The target is a bacterial endonuclease, or possibly one domain of it: MSWYVYILKCSDNTYYTGVTKDLKRRVDEHNGDDKKAAKYTKSRRPVRLFWSEPHESRSSACQREAAIKRMKRTEKVALASRV

Starting nanobody, numbered sequentially along the chain: DVQLVESGGGLVQAGGSLRLSCAASGFLFSEYVMYWGRQAPGKGREWVSGIDWDGSDKAYAKSVKGRFTISRDNAKNTLYLQMNNLKPEDTALYYCARLDPDNSRIIYWGQGTQVTVSS

The predicted pose of the binder on its target:
């Protein structure tokens, strides 16, 4: 069962990083579910999927998430335009 | 059908400039991160530069930073690469590419445009 690390781009041009098992459901929650959306993204709707990466475990995904949160904006663009 | 068509390559002397264009069709261009890559003879593909979907953030490989400028015109569905102070080591096939944000392993790219820099 796959985990995903993902980056959203918010309406104010900031980035949000998260982890989920279901990318489509989570993006929909961020945009339309006031109780399940993160506080950060709820106030910055609409948000759009910018990048994602599959991981075999939650632990691996969480480690990657932490690393991505430390990246500068230009590093996130480089990540999203490289394979 | 996603299509990416590069143009503007050619033969240029070292120190010269070229502007590459990439015409995009078959998708909502303004919704995608785009990038330029290149492949020199006998070498693997090298990432050159990337740009986010509204152009507010850009990234460059170290070897081209300060010499190359990526840009986009979303009204014309066109991606650009301005290449200044060209060097013989910039000789390569240049291609534009789009990643699928749902699956970062899916890449759509064009046929490329040849850039040859002579000394």
């Amino acid at each position: 069962m796959s985990w995903y690390v993902y980056i959203l781009k918010c309406s104010d041009n900031t980035y949000y990083t998260g982890v989920t098992k279901d990318l489509k459901r989570r993006v929909d929650e961020h945009n339309g579910d006031d109780k399940k959306a993160a506080k950060y993204t709820k106030s910055r709707r609409p948000v759009r999927l910018f990048w994602s990466e599959p991981h075999e475990s939650r632990s691996s995904a969480c480690q990657r998430e932490a690393a991505i949160k430390r990246m500068k904006r230009t590093e996130k663009v480089a990540l999203a335009s490289r394979v | 059908d996603v299509q990416l068509v590069e143009s503007g390559g050619g033969l240029v002397q070292a120190g010269g400039s070229l502007r590459l264009s990439c015409a995009a069709s078959g998708f909502l261009f303004s919704e995608y991160v785009m990038y330029w890559g290149r492949q020199a003879p006998g070498k693997g593909r090298e990432w050159v530069s990337g740009i986010d979907w509204d152009g507010s953030d850009k990234a460059y490989a170290k070897s081209v930073k300060g010499r190359f400028t990526i840009s986009r015109d979303n009204a014309k569905n066109t991606l650009y690469l301005q290449m200044n102070n060209l060097k013989p080591e910039d000789t390569a096939l240049y291609y534009c590419a789009r990643l699928d944000p749902d699956n970062s392993r899916i890449i759509y790219w064009g046929q490329g445009t040849q850039v040859t820099v002579s000394s």

All structures and outcomes here are computed predictions, untested by experiment.

## W53D+R105V

The binder's W53, in CDR2, rests against target K9, R48 and F50, while its R105, in CDR3, has no lasting contact. Would W53D+R105V be a step backward?

Yes, predicted binding worsens, and the starting design remains the parent. The candidate cannot be placed reliably on the target. Losing a hydrophobic group beside target F50 may hurt, but the two substitutions cannot be separated.

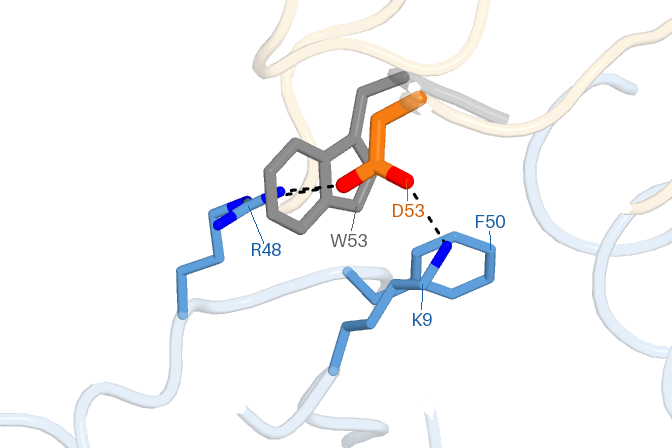
W53D with target K9, R48 and F50, showing the old side chain in gray, the new in orange and target residues in blue. Throughout, dashed lines are the polar contacts of just the one model drawn; a bond that most other predictions lack is treated as absent in the text.

## D52Q

In CDR2, D52 forms a salt bridge with target K9. Could D52Q weaken the interaction?

Yes, it is predicted to, and no dependable bound arrangement emerges. Glutamine is longer and neutral, so it probably cannot replace the charge pairing.

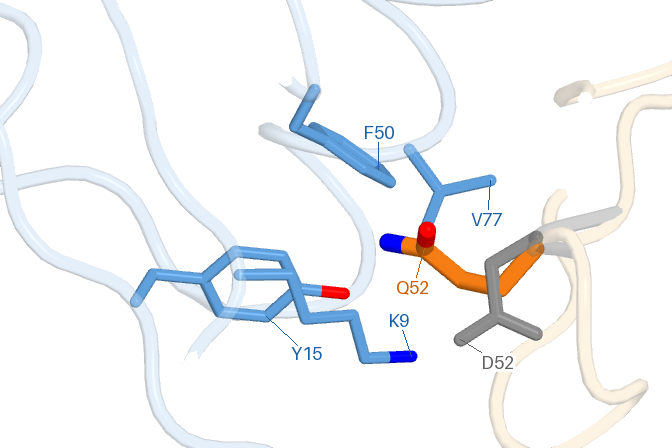
D52Q laid onto the parent's pose, with target K9, Y15, F50 and V77.

## D102Y

The backbone of D102, in CDR3, hydrogen-bonds to target S52. How would you characterise the impact of D102Y on the bound state?

The modelled complex is greatly stabilised, and this candidate becomes the parent. The tyrosine lies against target L23 and L49, a nonpolar patch that likely suits an aromatic ring much better than a carboxylate.

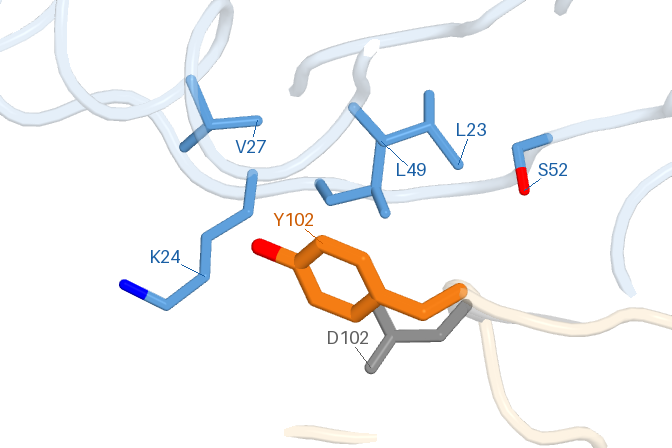
D102Y with target L23, K24, V27, L49 and S52.

## D57W

In CDR2, D57 hydrogen-bonds to target Y15, touches V77 and forms a salt bridge with R73. How does predicted affinity change with D57W?

It falls sharply. Tryptophan contacts target Y15, F50 and V77, but this packing apparently cannot repay the lost hydrogen bond and salt bridge.

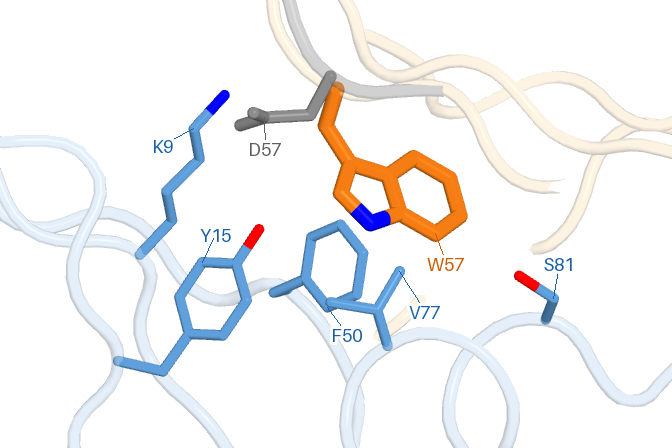
D57W with target K9, Y15, F50, V77 and S81, the parent laid onto the new pose.

## E31N

E31, in CDR1, only grazes target R48 in this parent. Could you tell me whether E31N loses or gains affinity?

Neither, by the prediction, so the parent is kept. Asparagine hydrogen-bonds to target R48, probably trading one marginal interaction for another.

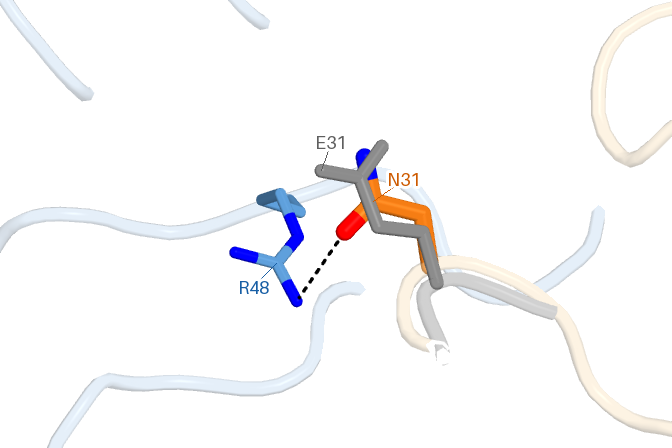
E31N beside target R48.

## P101F+I107Y

In CDR3, P101 sits against target L49 and hydrogen-bonds through its backbone to S52, while the binder's I107 has no persistent contact. Should I prioritise P101F+I107Y?

No, predicted binding falls steeply, and the binder's placement becomes uncertain. Removing proline may loosen the loop that meets target S52, though I107Y could also contribute.

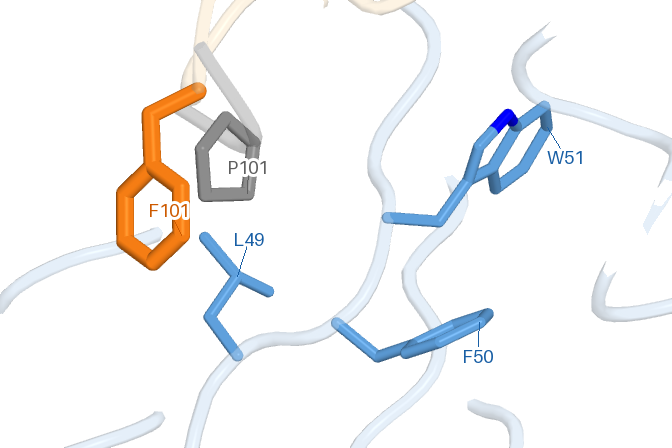
P101F with target L49, F50 and W51.

## E31T

The parent still has E31, brushing target R48. Would E31T be a step backward?

No, the prediction is more like standing still, and E31 stays. Threonine leans on target R48. Together with the asparagine result, this suggests that a negative charge is dispensable here.

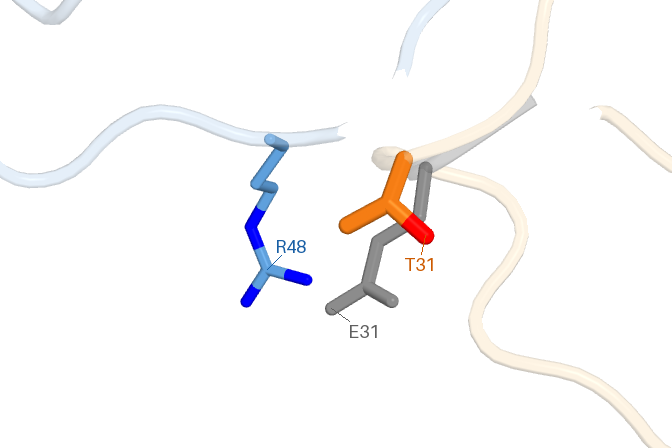
E31T beside target R48.

## I51F+I107V

I51, in CDR2, hardly reaches target V77, and the binder's I107 lacks a regular partner. Could I51F+I107V weaken the interaction?

Yes, it is expected to weaken it greatly. Phenylalanine still only skims target V77 and valine meets V83, while the binder's D57 and A59 lose packing against target R73 and A78, respectively. The larger ring might distort CDR2, but the contacts do not settle the cause.

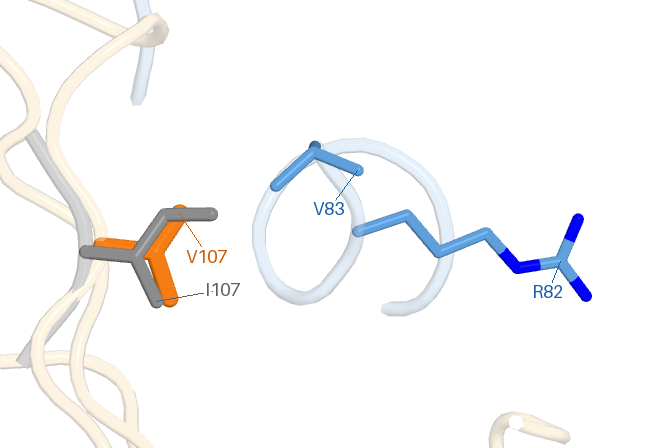
I107V with target R82 and V83.

## Y35R

Y35, in CDR1, lies against target S81. What does Y35R do to the bound state?

It is predicted to destabilise it. Arginine hydrogen-bonds to the backbone of target S81 and R82 and reaches V83, but the binder's W47 loses its hydrogen bond to the S81 side chain. Partly burying a charge near target R82 may cost more than the new bonds return.

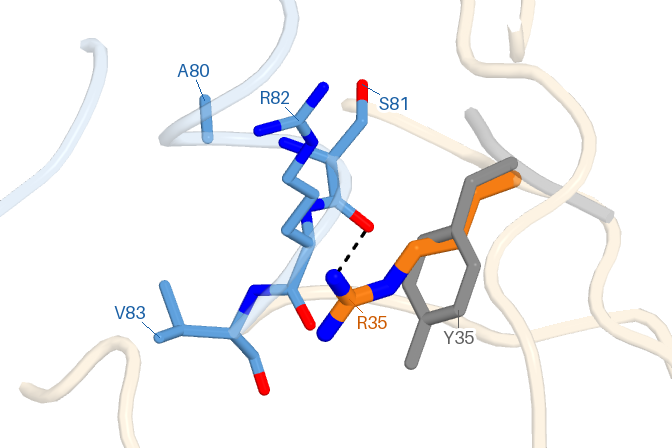
Y35R with target A80, S81, R82 and V83.

## S104G

S104, in CDR3, makes only glancing contact with target S52 and P54. What happens to predicted affinity with S104G?

It holds steady, and the parent is unchanged. Glycine has no consistent target contact, so the serine side chain seems to contribute little.

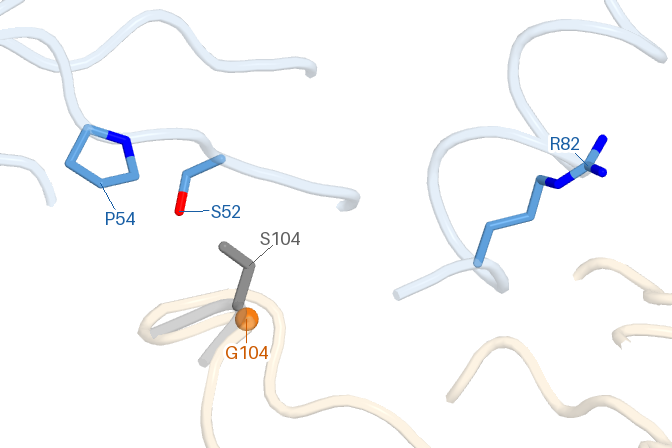
S104G with target S52, P54 and R82.

## Y35L+P101T

The binder's Y35 touches target S81, and its P101 engages target L49 and S52. Could you tell me whether Y35L+P101T loses or gains affinity?

It loses a great deal of predicted affinity, with no trustworthy pose to inspect. Shrinking one side chain and freeing the backbone at the other position could both matter.

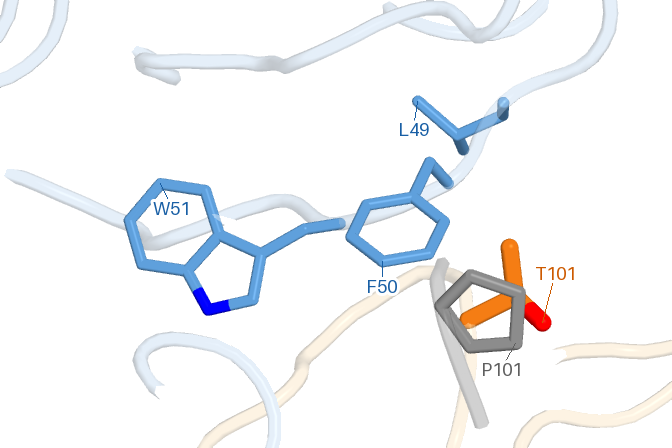
P101T with target L49, F50 and W51.

## A59R

A59, in CDR2, nestles against target V77 and A78. Should A59R be high on my list to make?

No, predicted binding falls. Arginine lies against the similarly charged target R73, the binder shifts, and its Y35 loses contact with target S81. Repulsion and extra bulk are the likely causes.

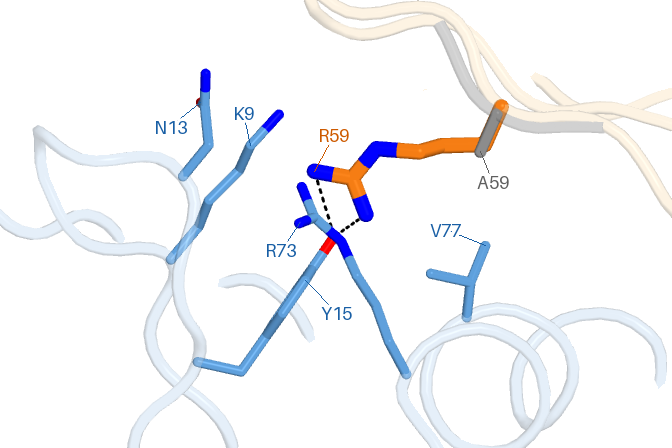
A59R with target K9, N13, Y15, R73 and V77, the parent laid onto the new pose.

## G50D+L99N

G50, in CDR2, just reaches target V77 and S81, while L99, in CDR3, presses on target S81 and R82. Would G50D+L99N set this binder back?

Yes, modelled binding becomes much worse. Aspartate only grazes target V77, and asparagine hydrogen-bonds to the A80 backbone. The binder moves, and its W47 loses contact with target A78. Polar groups may be costly to bury here, though neither substitution is tested alone.

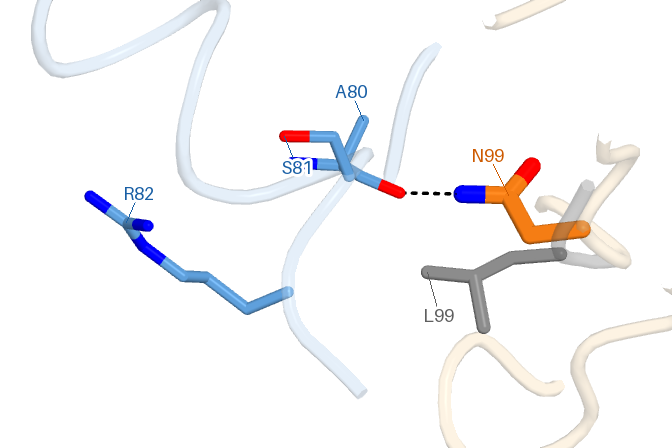
L99N with target A80, S81 and R82.

## L28T+I107A

Neither L28, in CDR1, nor I107, in CDR3, stays in contact with the target. Could L28T+I107A weaken the interaction?

Unlikely; it is predicted to strengthen it, and this candidate becomes the parent. Threonine has no lasting contact, alanine brushes target V83, and the binder's S104 gains a hydrogen bond to the target S52 backbone. The loops may settle more comfortably, but the contacts explain little and neither substitution can take sole credit.

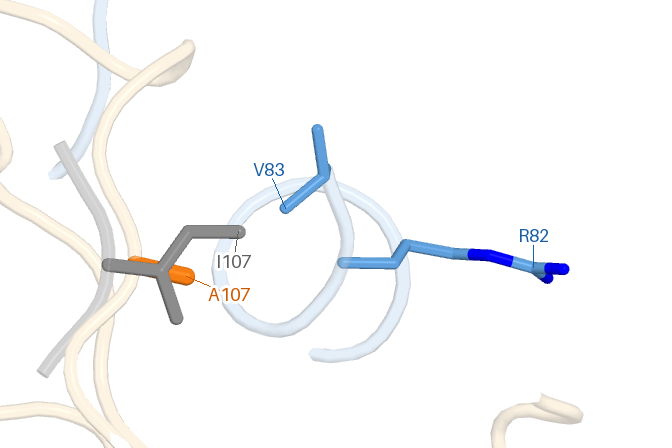
I107A with target R82 and V83.

## G50Y+L99W

The binder's G50 skims target V77 and S81, and its L99 now rests on target S81, R82 and V83. How does G50Y+L99W affect the bound state?

The computed complex is strongly destabilised. Tyrosine hydrogen-bonds to target K9 and contacts F50 and V77, while tryptophan meets target W51 and A80. The binder is displaced, and its E31 loses a salt bridge with target R48. Together the rings probably take up too much room.

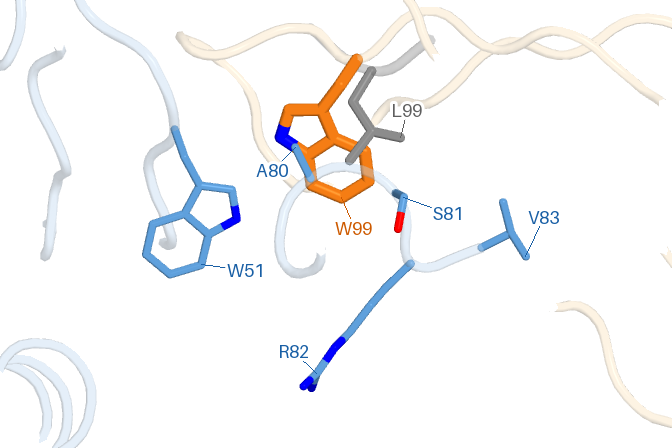
L99W with target W51, A80, S81, R82 and V83.

## D52Y

The binder's D52 pairs with the charge of target K9 and also touches F50. How does predicted affinity respond to D52Y?

It drops sharply. Tyrosine hydrogen-bonds to target Y15 and lies against it and V77, but the salt bridge is gone. As with glutamine, the result suggests that this position needs a short, acidic side chain.

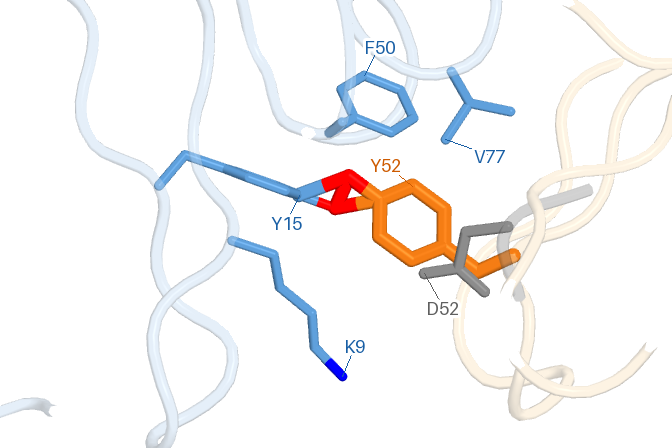
D52Y with target K9, Y15, F50 and V77.

## W53L

In this parent, W53 lies against target K9 and F50. Could you tell me whether W53L loses or gains affinity?

It gains predicted affinity and becomes the parent. Leucine keeps both contacts, and the binder's D54 gains a hydrogen bond to target N13, although its D57 loses packing against target V77. A smaller hydrophobic group may preserve the packing while letting CDR2 adjust.

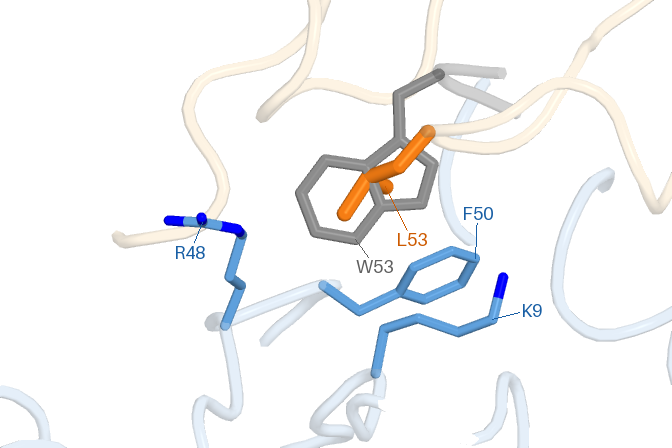
W53L with target K9, R48 and F50.

## P101Q

The binder's P101 touches target L49, and its backbone hydrogen-bonds to both the backbone and side chain of target S52. Should I prioritise P101Q?

No, predicted binding falls a long way. Glutamine retains the other contacts but loses the bond to the target S52 backbone, which the binder's S104 backbone now meets. The binder's L99 and Y102 also lose contact with target S81 and K24, respectively. Proline's rigidity probably holds CDR3 in shape.

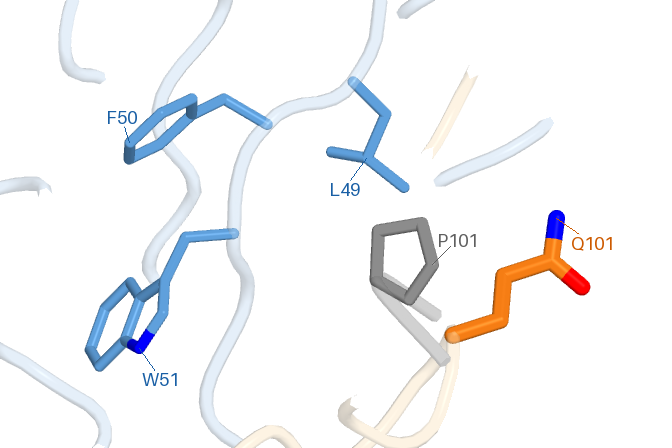
P101Q with target L49, F50 and W51.

## What does this target want from a binder?

The best candidate carries L28T+W53L+D102Y+I107A. It is predicted to bind far better than the starting design, with a confidently modelled interface.

Its sequence is: DVQLVESGGGLVQAGGSLRLSCAASGFTFSEYVMYWGRQAPGKGREWVSGIDLDGSDKAYAKSVKGRFTISRDNAKNTLYLQMNNLKPEDTALYYCARLDPYNSRIAYWGQGTQVTVSS

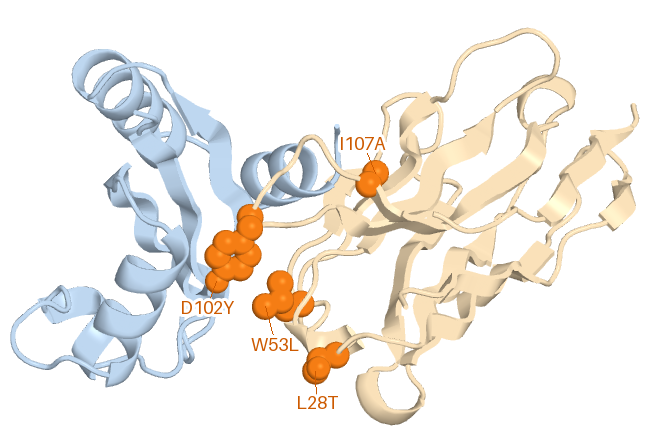
The final complex, with the target in pale blue, the binder in pale orange and the side chains that differ from the start as orange spheres.

In CDR2, the predictions favour aspartates at 52 and 57, facing target K9 and R73, a moderately sized hydrophobic residue at 53, against target K9 and F50, and a small one at 59, beside target V77 and A78. In CDR3, they favour proline at 101, whose backbone meets target S52, and tyrosine at 102, covering target L23, K24 and L49. The binder's V33, Y35, W47 and L99 complete the interface with largely nonpolar packing around target S81.

Binder positions 31 and 104 tolerate the small neutral replacements tried, and T28 with A107 is favoured as a pair. The predictions argue against replacing the binder's D52, D57 or P101, putting arginine at 35 or 59, or making 50 and 99 jointly polar or bulky. New contacts tend not to help when they cost a central salt bridge or push the binder out of position.